# Varying a minibinder against a JAB1/MPN/MOV34 domain protein

The target is a JAB1/MPN/MOV34 metalloenzyme domain-containing protein from Chloroflexota, possibly a single domain of it.

Target: MEQQAIPYLALEKGAQEALLDDVSQRAEIEACGVLLGQMDMDGNWLVEQAQPLQNTAGSPVYFEFEPGELLETELLHSGSVIGVYHSHPTGFPRASQTDRDNMQRVNLEQQIPWVWLIISGPFDAGFLQRAQGSLAAAPLIAYHHFEGVGLKNIPIHLA

Starting minibinder: MLDVDVENFTDEDLEKLVDKAKELRDAGNFEELEKLLKELFEILKEVKKINKDEVEFTDSEKELIPLIVEFLPERFRYVR

Folding the sequences together gives this model.
Amino acid sequence: MEQQAIPYLALEKGAQEALLDDVSQRAEIEACGVLLGQMDMDGNWLVEQAQPLQNTAGSPVYFEFEPGELLETELLHSGSVIGVYHSHPTGFPRASQTDRDNMQRVNLEQQIPWVWLIISGPFDAGFLQRAQGSLAAAPLIAYHHFEGVGLKNIPIHLA
Amino acid sequence: MLDVDVENFTDEDLEKLVDKAKELRDAGNFEELEKLLKELFEILKEVKKINKDEVEFTDSEKELIPLIVEFLPERFRYVR
């Protein structure tokens, strides 16, 4: 069979727990960090863990990595950084224009095949307990910018 | 393009290349500096992949990191 399956993003339990912890701890700003795992032979993103990184903007409406921290993270987890996440604590359920521009720059111009995960709030005081370890408790959307096609939503599978 | 054997790449090898990068910086040869730094980053990724149990940076890696950050800002400046 030469038919190409549509790639998906799979989040293991450990990744879901790390993401829930981060978005609840940084509920007033955009939480952000890297997705750790591997890509399989079909191009699916199999996310096993997430690592929070500093948001130097400290903003509820955008994020910025500290470049040295990102560089060090990519080196220490060489081959395992397969994506980036951030939160929208305001509840906006889609990528902003700024998010879309960044996804195009990285996926297309830099040829880095990261998947992008956005987790939308609000993340009130009861959120973590209601979630019971599952990211299904929050609106989720994932993206990848494909050469020749543009930005596409990526199906999300929660383990 | 650097012709490097990543399996035998030592910190002394990296030190010499970092020194070359500093010479290019001091001479104002930023085009060649950026080319060298991009190649060094790719080499170091492969070296770290082979030596994935090492969790600390060497002295030469610690000197290289701020050069990459300063002179390859678009690669590692993820904004918004």
């Amino acid at each position: 069979m030469e038919q190409q399956a549509i790639p998906y993003l799979a989040l293991e339990k450990g990744a879901q727990e790390a993401l829930l912890d981060d978005v609840s701890q940084r509920a007033e700003i955009e939480a952000c960090g890297v997705l750790l795992g591997q890509m399989d032979m079909d191009g699916n993103w199999l996310v096993e863990q997430a690592q929070p990184l500093q948001n130097t903007a400290g903003s509820p409406v955008y994020f910025e990595f500290e470049p040295g921290e990102l560089l060090e993270t990519e080196l220490l987890h060489s081959g395992s950084v397969i994506g980036v996440y951030h939160s929208h604590p305001t509840g906006f359920p889609r990528a902003s224009q700024t998010d879309r521009d960044n996804m195009q720059r990285v996926n297309l111009e830099q040829q880095i095949p990261w998947v992008w995960l956005i987790i939308s709030g609000p993340f009130d005081a009861g959120f973590l307990q209601r979630a019971q370890g599952s990211l299904a408790a929050a609106p989720l959307i994932a993206y990848h910018h494909f050469e020749g096609v543009g930005l596409k939503n990526i199906p999300i599978h929660l383990a | 393009m650097l012709d490097v054997d990543v399996e035998n790449f030592t910190d002394e090898d990296l030190e010499k290349l970092v020194d070359k990068a500093k010479e290019l910086r001091d001479a104002g040869n930023f085009e060649e500096l950026e080319k060298l730094l991009k190649e060094l980053f790719e080499i170091l990724k492969e070296v770290k992949k082979i030596n994935k149990d090492e969790v600390e940076f060497t002295d030469s890696e610690k000197e290289l990191i701020p050069l990459i950050v300063e002179f390859l800002p678009e690669r590692f400046r993820y904004v918004r």

All structures and binding changes described here come from a structure prediction model's assessment of each interface, not from measurement.

## The C-terminal tail around binder positions 74 to 76

The first variant, V55I/R75W, is built on the starting design, our initial template. Binder loop residue V55 grazes target L76, while R75, in the tail, forms a salt bridge with target E74 and lies against target I112. Computed binding goes down. I55 is as marginal as the valine, W75 finds no steady partner, and several of the tail's backbone hydrogen bonds vanish, although binder R80 gains contacts. The lost charge pair is a plausible cause.

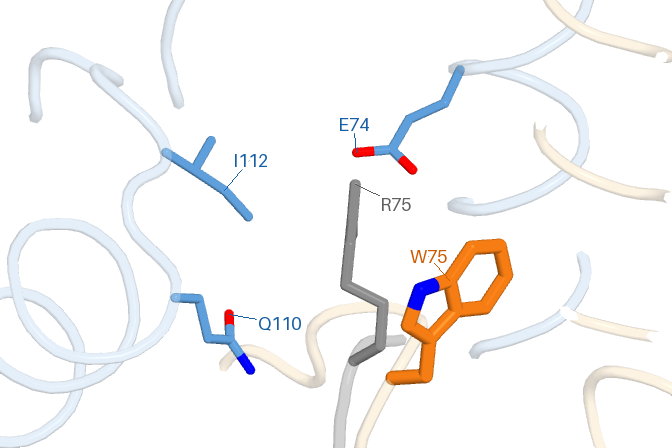
R75W beside target E74, Q110 and I112, with the old side chain gray, the new one orange and target residues blue. Dashes in these pictures mark polar contacts in a single prediction; only those that persist from model to model count as bonds in the text.

E74N/R75K replaces that arginine along with binder E74, which makes backbone hydrogen bonds to target R105 and Q110. Predicted binding is weaker. N74 only brushes R105, and K75 reaches target I112 but forms no salt bridge. Positive charge alone may be insufficient without arginine's longer reach and broad guanidinium group.

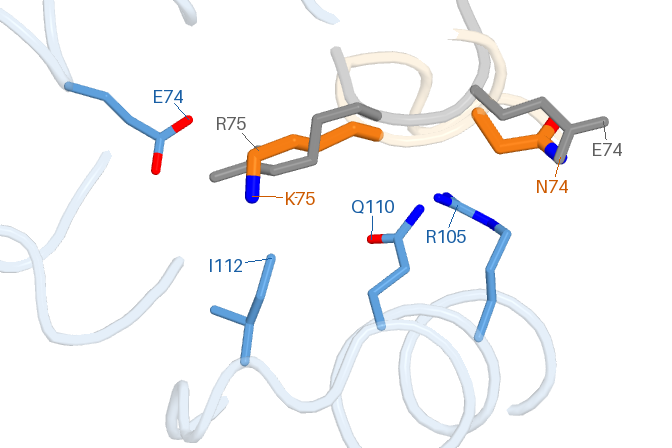
E74N/R75K with target E74, R105, Q110 and I112.

K45T/R75I pairs another replacement of R75 with a substitution in the binder's second helix, where K45 has a backbone hydrogen bond to target S78. The variant is far inferior by the score. T45 loses that bond, and I75, unable to pair with a carboxylate, has no stable contact. Weakening two separate anchors could explain the size of the drop.

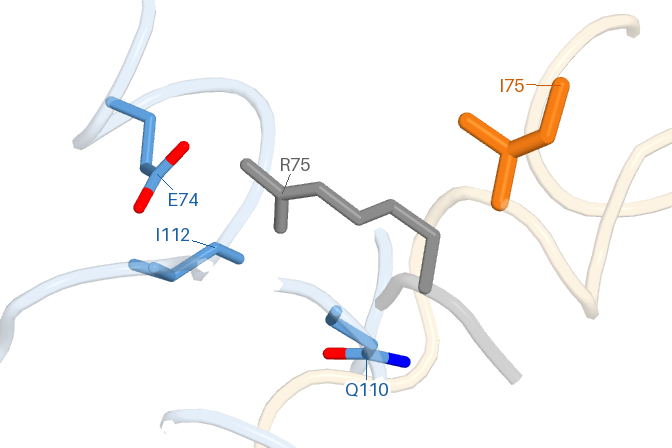
R75I with target E74, Q110 and I112.

In K49R/E74D/F76Y, the original K49 skims target S78, binder E74 bonds to target R105 and Q110, and F76 rests on target P67 and L71. The combination is computed to be unfavorable. R49 stays peripheral, D74 keeps only the Q110 bond, and Y76 retains only L71. Binder Y78 also loses its backbone pairing with target F65, suggesting a less well seated tail.

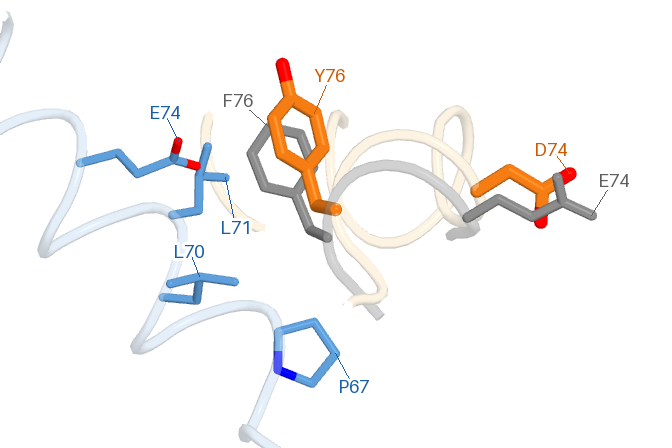
E74D/F76Y with target P67, L70, L71 and E74.

## The target helix around L71 and L75, and its flanks

K49R/V55T alters two binder residues at the rim, which lightly touch target S78 and L76, respectively. Computed binding goes up, and this variant becomes the template. R49 now packs against S78, and binder K48 settles onto target L75, while T55 remains marginal. Closer packing at this end of the target helix may account for the gain, though neither substitution is tested alone.

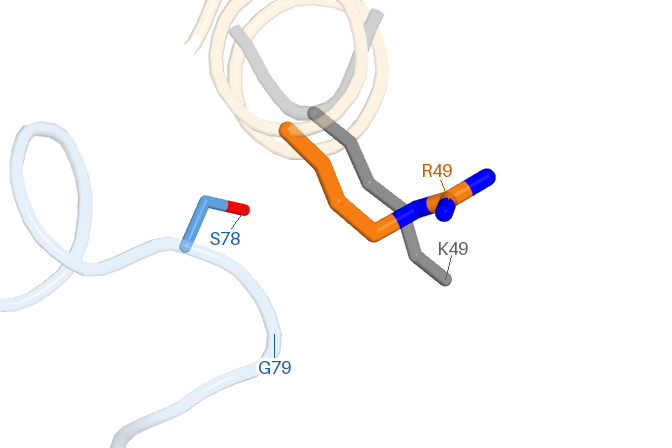
K49R with target S78 and G79.

E54R/F57Q changes the binder loop where E54 grazes target L76 and F57 covers target E72, L75 and L76. It is predicted to weaken binding. R54 has no lasting contact, and Q57 only brushes E72 and L75. A polar amide is probably a poor replacement for a ring over exposed leucines.

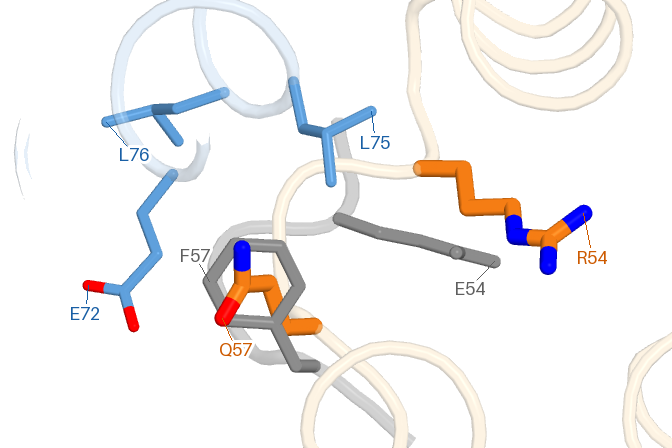
E54R/F57Q with target E72, L75 and L76.

F41L/F76Y tests two binder phenylalanines: F41 on target L71 and L75, and F76, which in this template contacts target P67, L70 and L71. Predicted binding is essentially unchanged. The smaller L41 hardly reaches its partners, while Y76 preserves the ring's packing and adds a hydrogen bond to target E74. A loss and a gain may cancel.

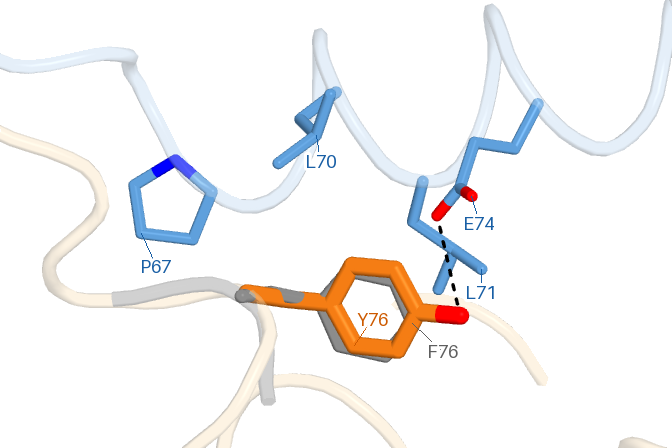
F76Y with target P67, L70, L71 and E74.

F41M/K48L/R75N replaces binder F41 and K48, which both lie against target L75, and the salt-bridging R75. Computed binding goes down sharply. L48 still meets L75, but M41 only grazes target L71. N75 makes a backbone hydrogen bond to target Q110 in place of the salt bridge, and binder F76 loses target L70 and L71. The damage likely involves both hydrophobic packing and charge pairing.

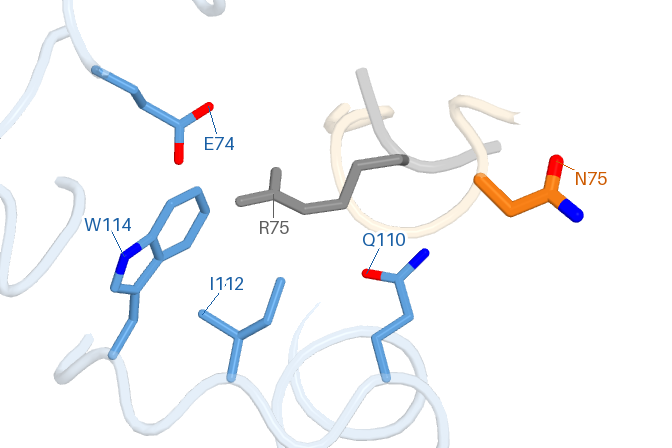
R75N with target E74, Q110, I112 and W114.

K48M/F76H again changes the binder lysine on target L75, along with the ring on target P67, L70 and L71. The variant is inferior by the score. M48 extends its packing to target L76, but H76 keeps only a faint contact with P67. Histidine, smaller and more polar than phenylalanine, seems ill suited to this nonpolar patch.

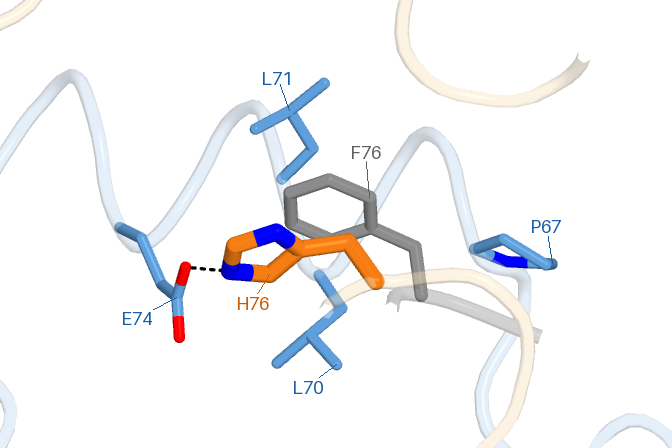
F76H with target P67, L70, L71 and E74.

R49Y/R75K/V79Y spans the interface. In the template, R49 leans on target S78, R75 pairs with target E74, and V79 packs against target F65 and shares a backbone hydrogen bond with it. Predicted binding is much weaker. The binder shifts position, leaving K75 without a steady partner, Y49 just touching S78 and Y79 just touching target Q110. With the whole arrangement moved, no single substitution can be blamed.

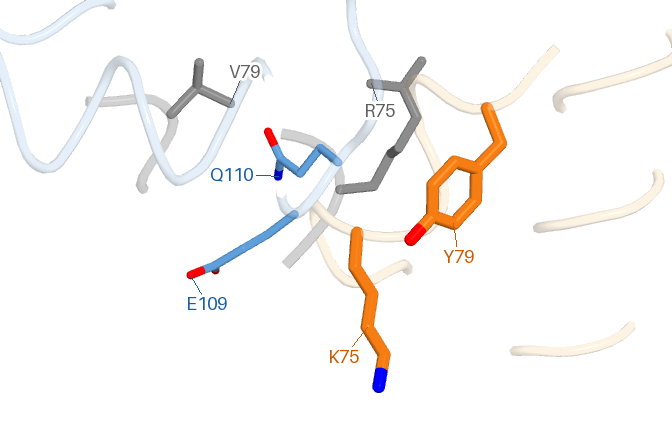
R75K/V79Y with target E109 and Q110, the old binder superimposed on the new pose.

V6P/K48R/N51H changes two binder loop residues with no regular target contact, plus K48 on target L75. It is computed to be favorable and becomes the new template. R48 still packs on L75, and P6 and H51 stay out of contact. Binder Y78 gains packing against target L70, V106 and W114, while R49 loses its packing on target S78. The local contacts do not explain the gain; an indirect effect on the binder's shape is possible.

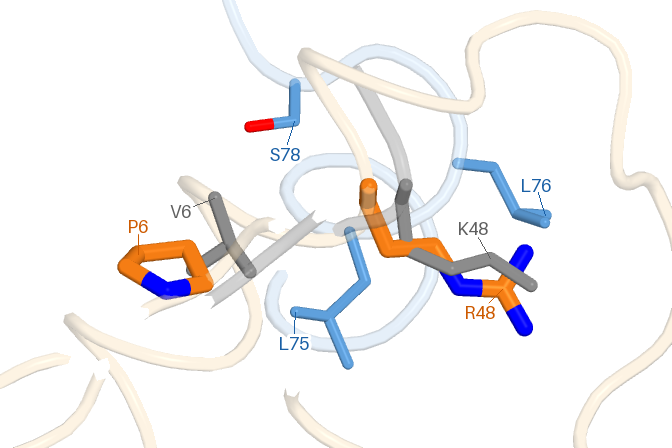
V6P/K48R with target L75, L76 and S78.

F57W/R75W/F76Y puts larger aromatics in place of F57 (on target E72, L75 and L76), R75 (on target E74 and I112) and F76 (on target P67, L70 and L71). This is predicted to weaken binding greatly. W57 keeps the same partners, but W75 and Y76 both disengage, and binder I65 loses target L71 and L75. Since Y76 packs well in F41L/F76Y, its detachment here probably reflects the accompanying substitutions.

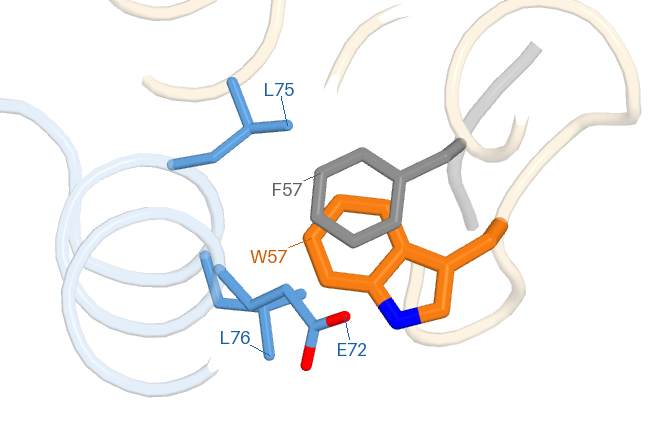
F57W with target E72, L75 and L76.

R48Q/F57L/I65V shrinks three binder residues that converge on target L75; I65, in the third helix, also contacts target L71 and E72. The result is strongly unfavorable in the computation. All three replacements lose L75: Q48 moves to target S78, L57 keeps E72 and L76, and V65 keeps L71 and E72. Uncovering this leucine from several sides is a likely cause.

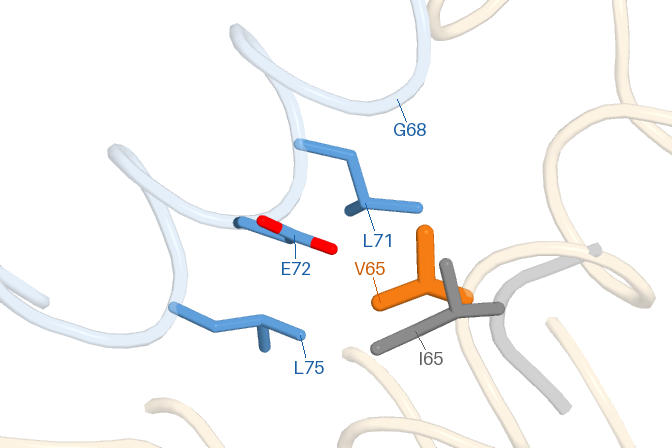
I65V with target G68, L71, E72 and L75.

## The target segment from V61 to F65 and the adjoining helices

F41K/V79S/R80V replaces F41, now on target L71, E74 and L75, and the binder's last two residues. V79 has a backbone hydrogen bond to target N102, while R80 packs on target Y62 and T98 and bonds to the backbone of F63 and D99. Computed binding goes down. K41 gains a salt bridge to target E74 but loses L75, S79 trades its bond for contact with target E64, and V80 is barely engaged. The new charge pair apparently cannot offset these losses.

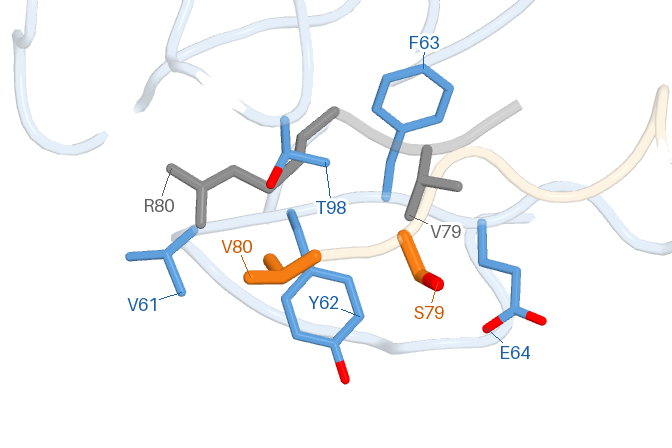
V79S/R80V with target V61, Y62, F63, E64 and T98, the old binder superimposed on the new pose.

I65Y/V79H introduces rings at the isoleucine on target L71, E72 and L75 and the valine bonded to target N102. It is markedly inferior by the score. Both new residues keep those partners, and binder K45 and R49 even gain interactions. The contacts leave the drop unexplained, although the rings may fit poorly.

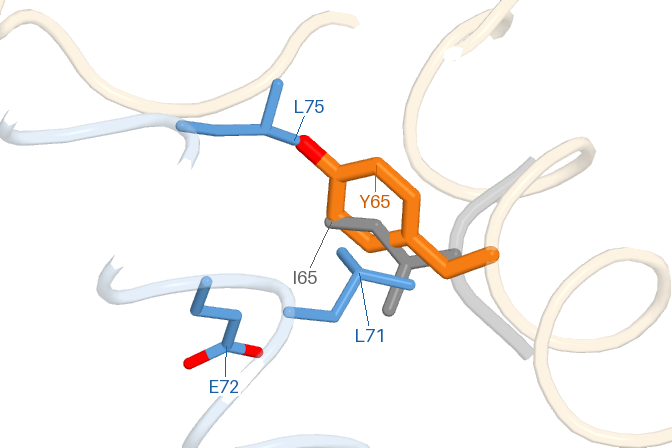
I65Y with target L71, E72 and L75.

F57L/I65N/R80F revisits binder F57 and I65 on the target helix, together with R80 beside target Y62, F63, T98 and D99. Predicted binding holds about level. L57 keeps all of the phenylalanine's partners this time, while N65 retains only target L71. F80 preserves the backbone bond to F63 and packs against target F63, D99, N102 and W116, which may compensate for the thinner helix contact.

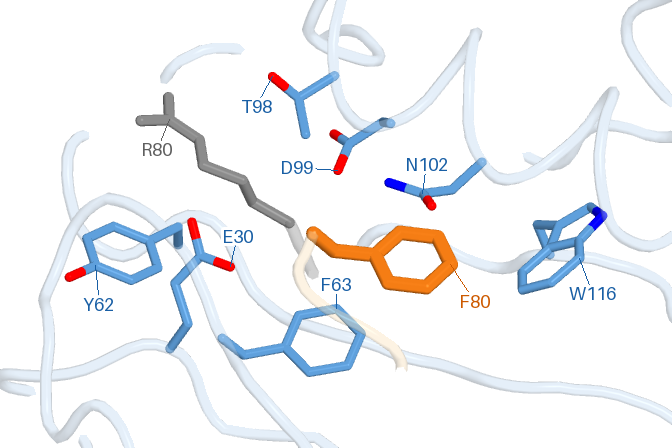
R80F with target E30, Y62, F63, T98, D99, N102 and W116.

V69T/R77K/Y78V changes V69 on target P67, R77 with its backbone hydrogen bond to target R105, and Y78 on target F65, L70, V106 and W114. Predicted binding is stronger, and the substitutions are kept. T69 and K77 preserve their predecessors' contacts. V78 packs among target F63, F65, L70 and W116 and pairs its backbone with F65, while binder V79 and R80 gain packing. A compact, β-branched valine may let the tail lie closer, like an added strand, though its effect is not isolated.

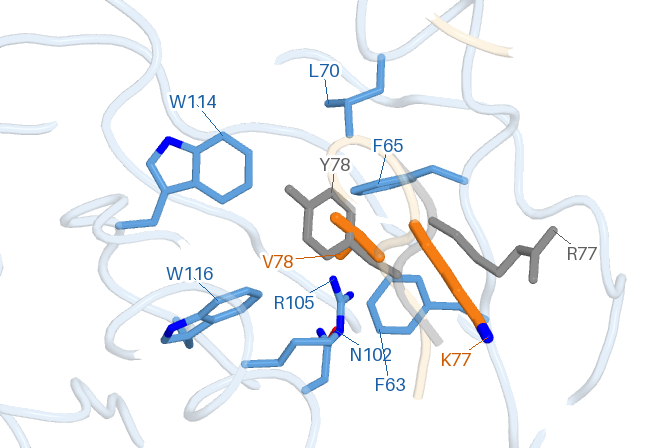
R77K/Y78V with target F63, F65, L70, N102, R105, W114 and W116.

## The whole interface

This last variant, V6P/K48R/K49R/N51H/V55T/V69T/R77K/Y78V relative to the start, is the best overall. Its predicted binding is far stronger than the starting design's, and its interface is modelled with confidence.

Final minibinder: MLDVDPENFTDEDLEKLVDKAKELRDAGNFEELEKLLKELFEILKEVRRIHKDETEFTDSEKELIPLITEFLPERFKVVR

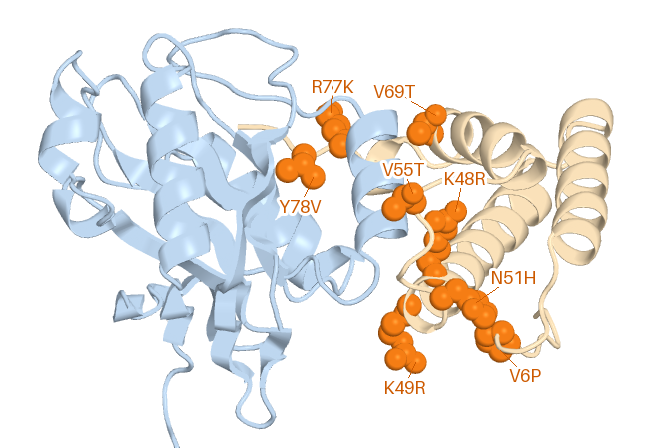
The final complex, with the target pale blue, the binder pale orange and side chains that differ from the start as orange spheres.

The predictions favor a nonpolar cover over target L71 and L75, supplied by binder F41, L44, F57, I65, I68 and the aliphatic stem of R48. Smaller residues at 41, 57 and 65 are tolerated only in variants that gain contacts elsewhere, and extra bulk at 57 or 65 shows no benefit. Binder position 76 suits phenylalanine, or in one setting tyrosine, against target P67, L70 and L71.

In the tail, the predictions favor arginine at 75, paired with target E74: every variant replacing it is inferior, though each carries other substitutions too. They also favor keeping binder E74, with its backbone bonds to target R105 and Q110, and valines at 78 and 79 along the target's Y62 to F65 segment. Position 80 appears to need a large side chain. In the final model, its arginine forms salt bridges with target E30 and D99 and a hydrogen bond to target H88.

The changes to avoid, by these predictions, are those that uncover target L75, remove the salt bridge at binder 75, put histidine at 76 or a ring at 79, or loosen the tail's backbone pairing with the target.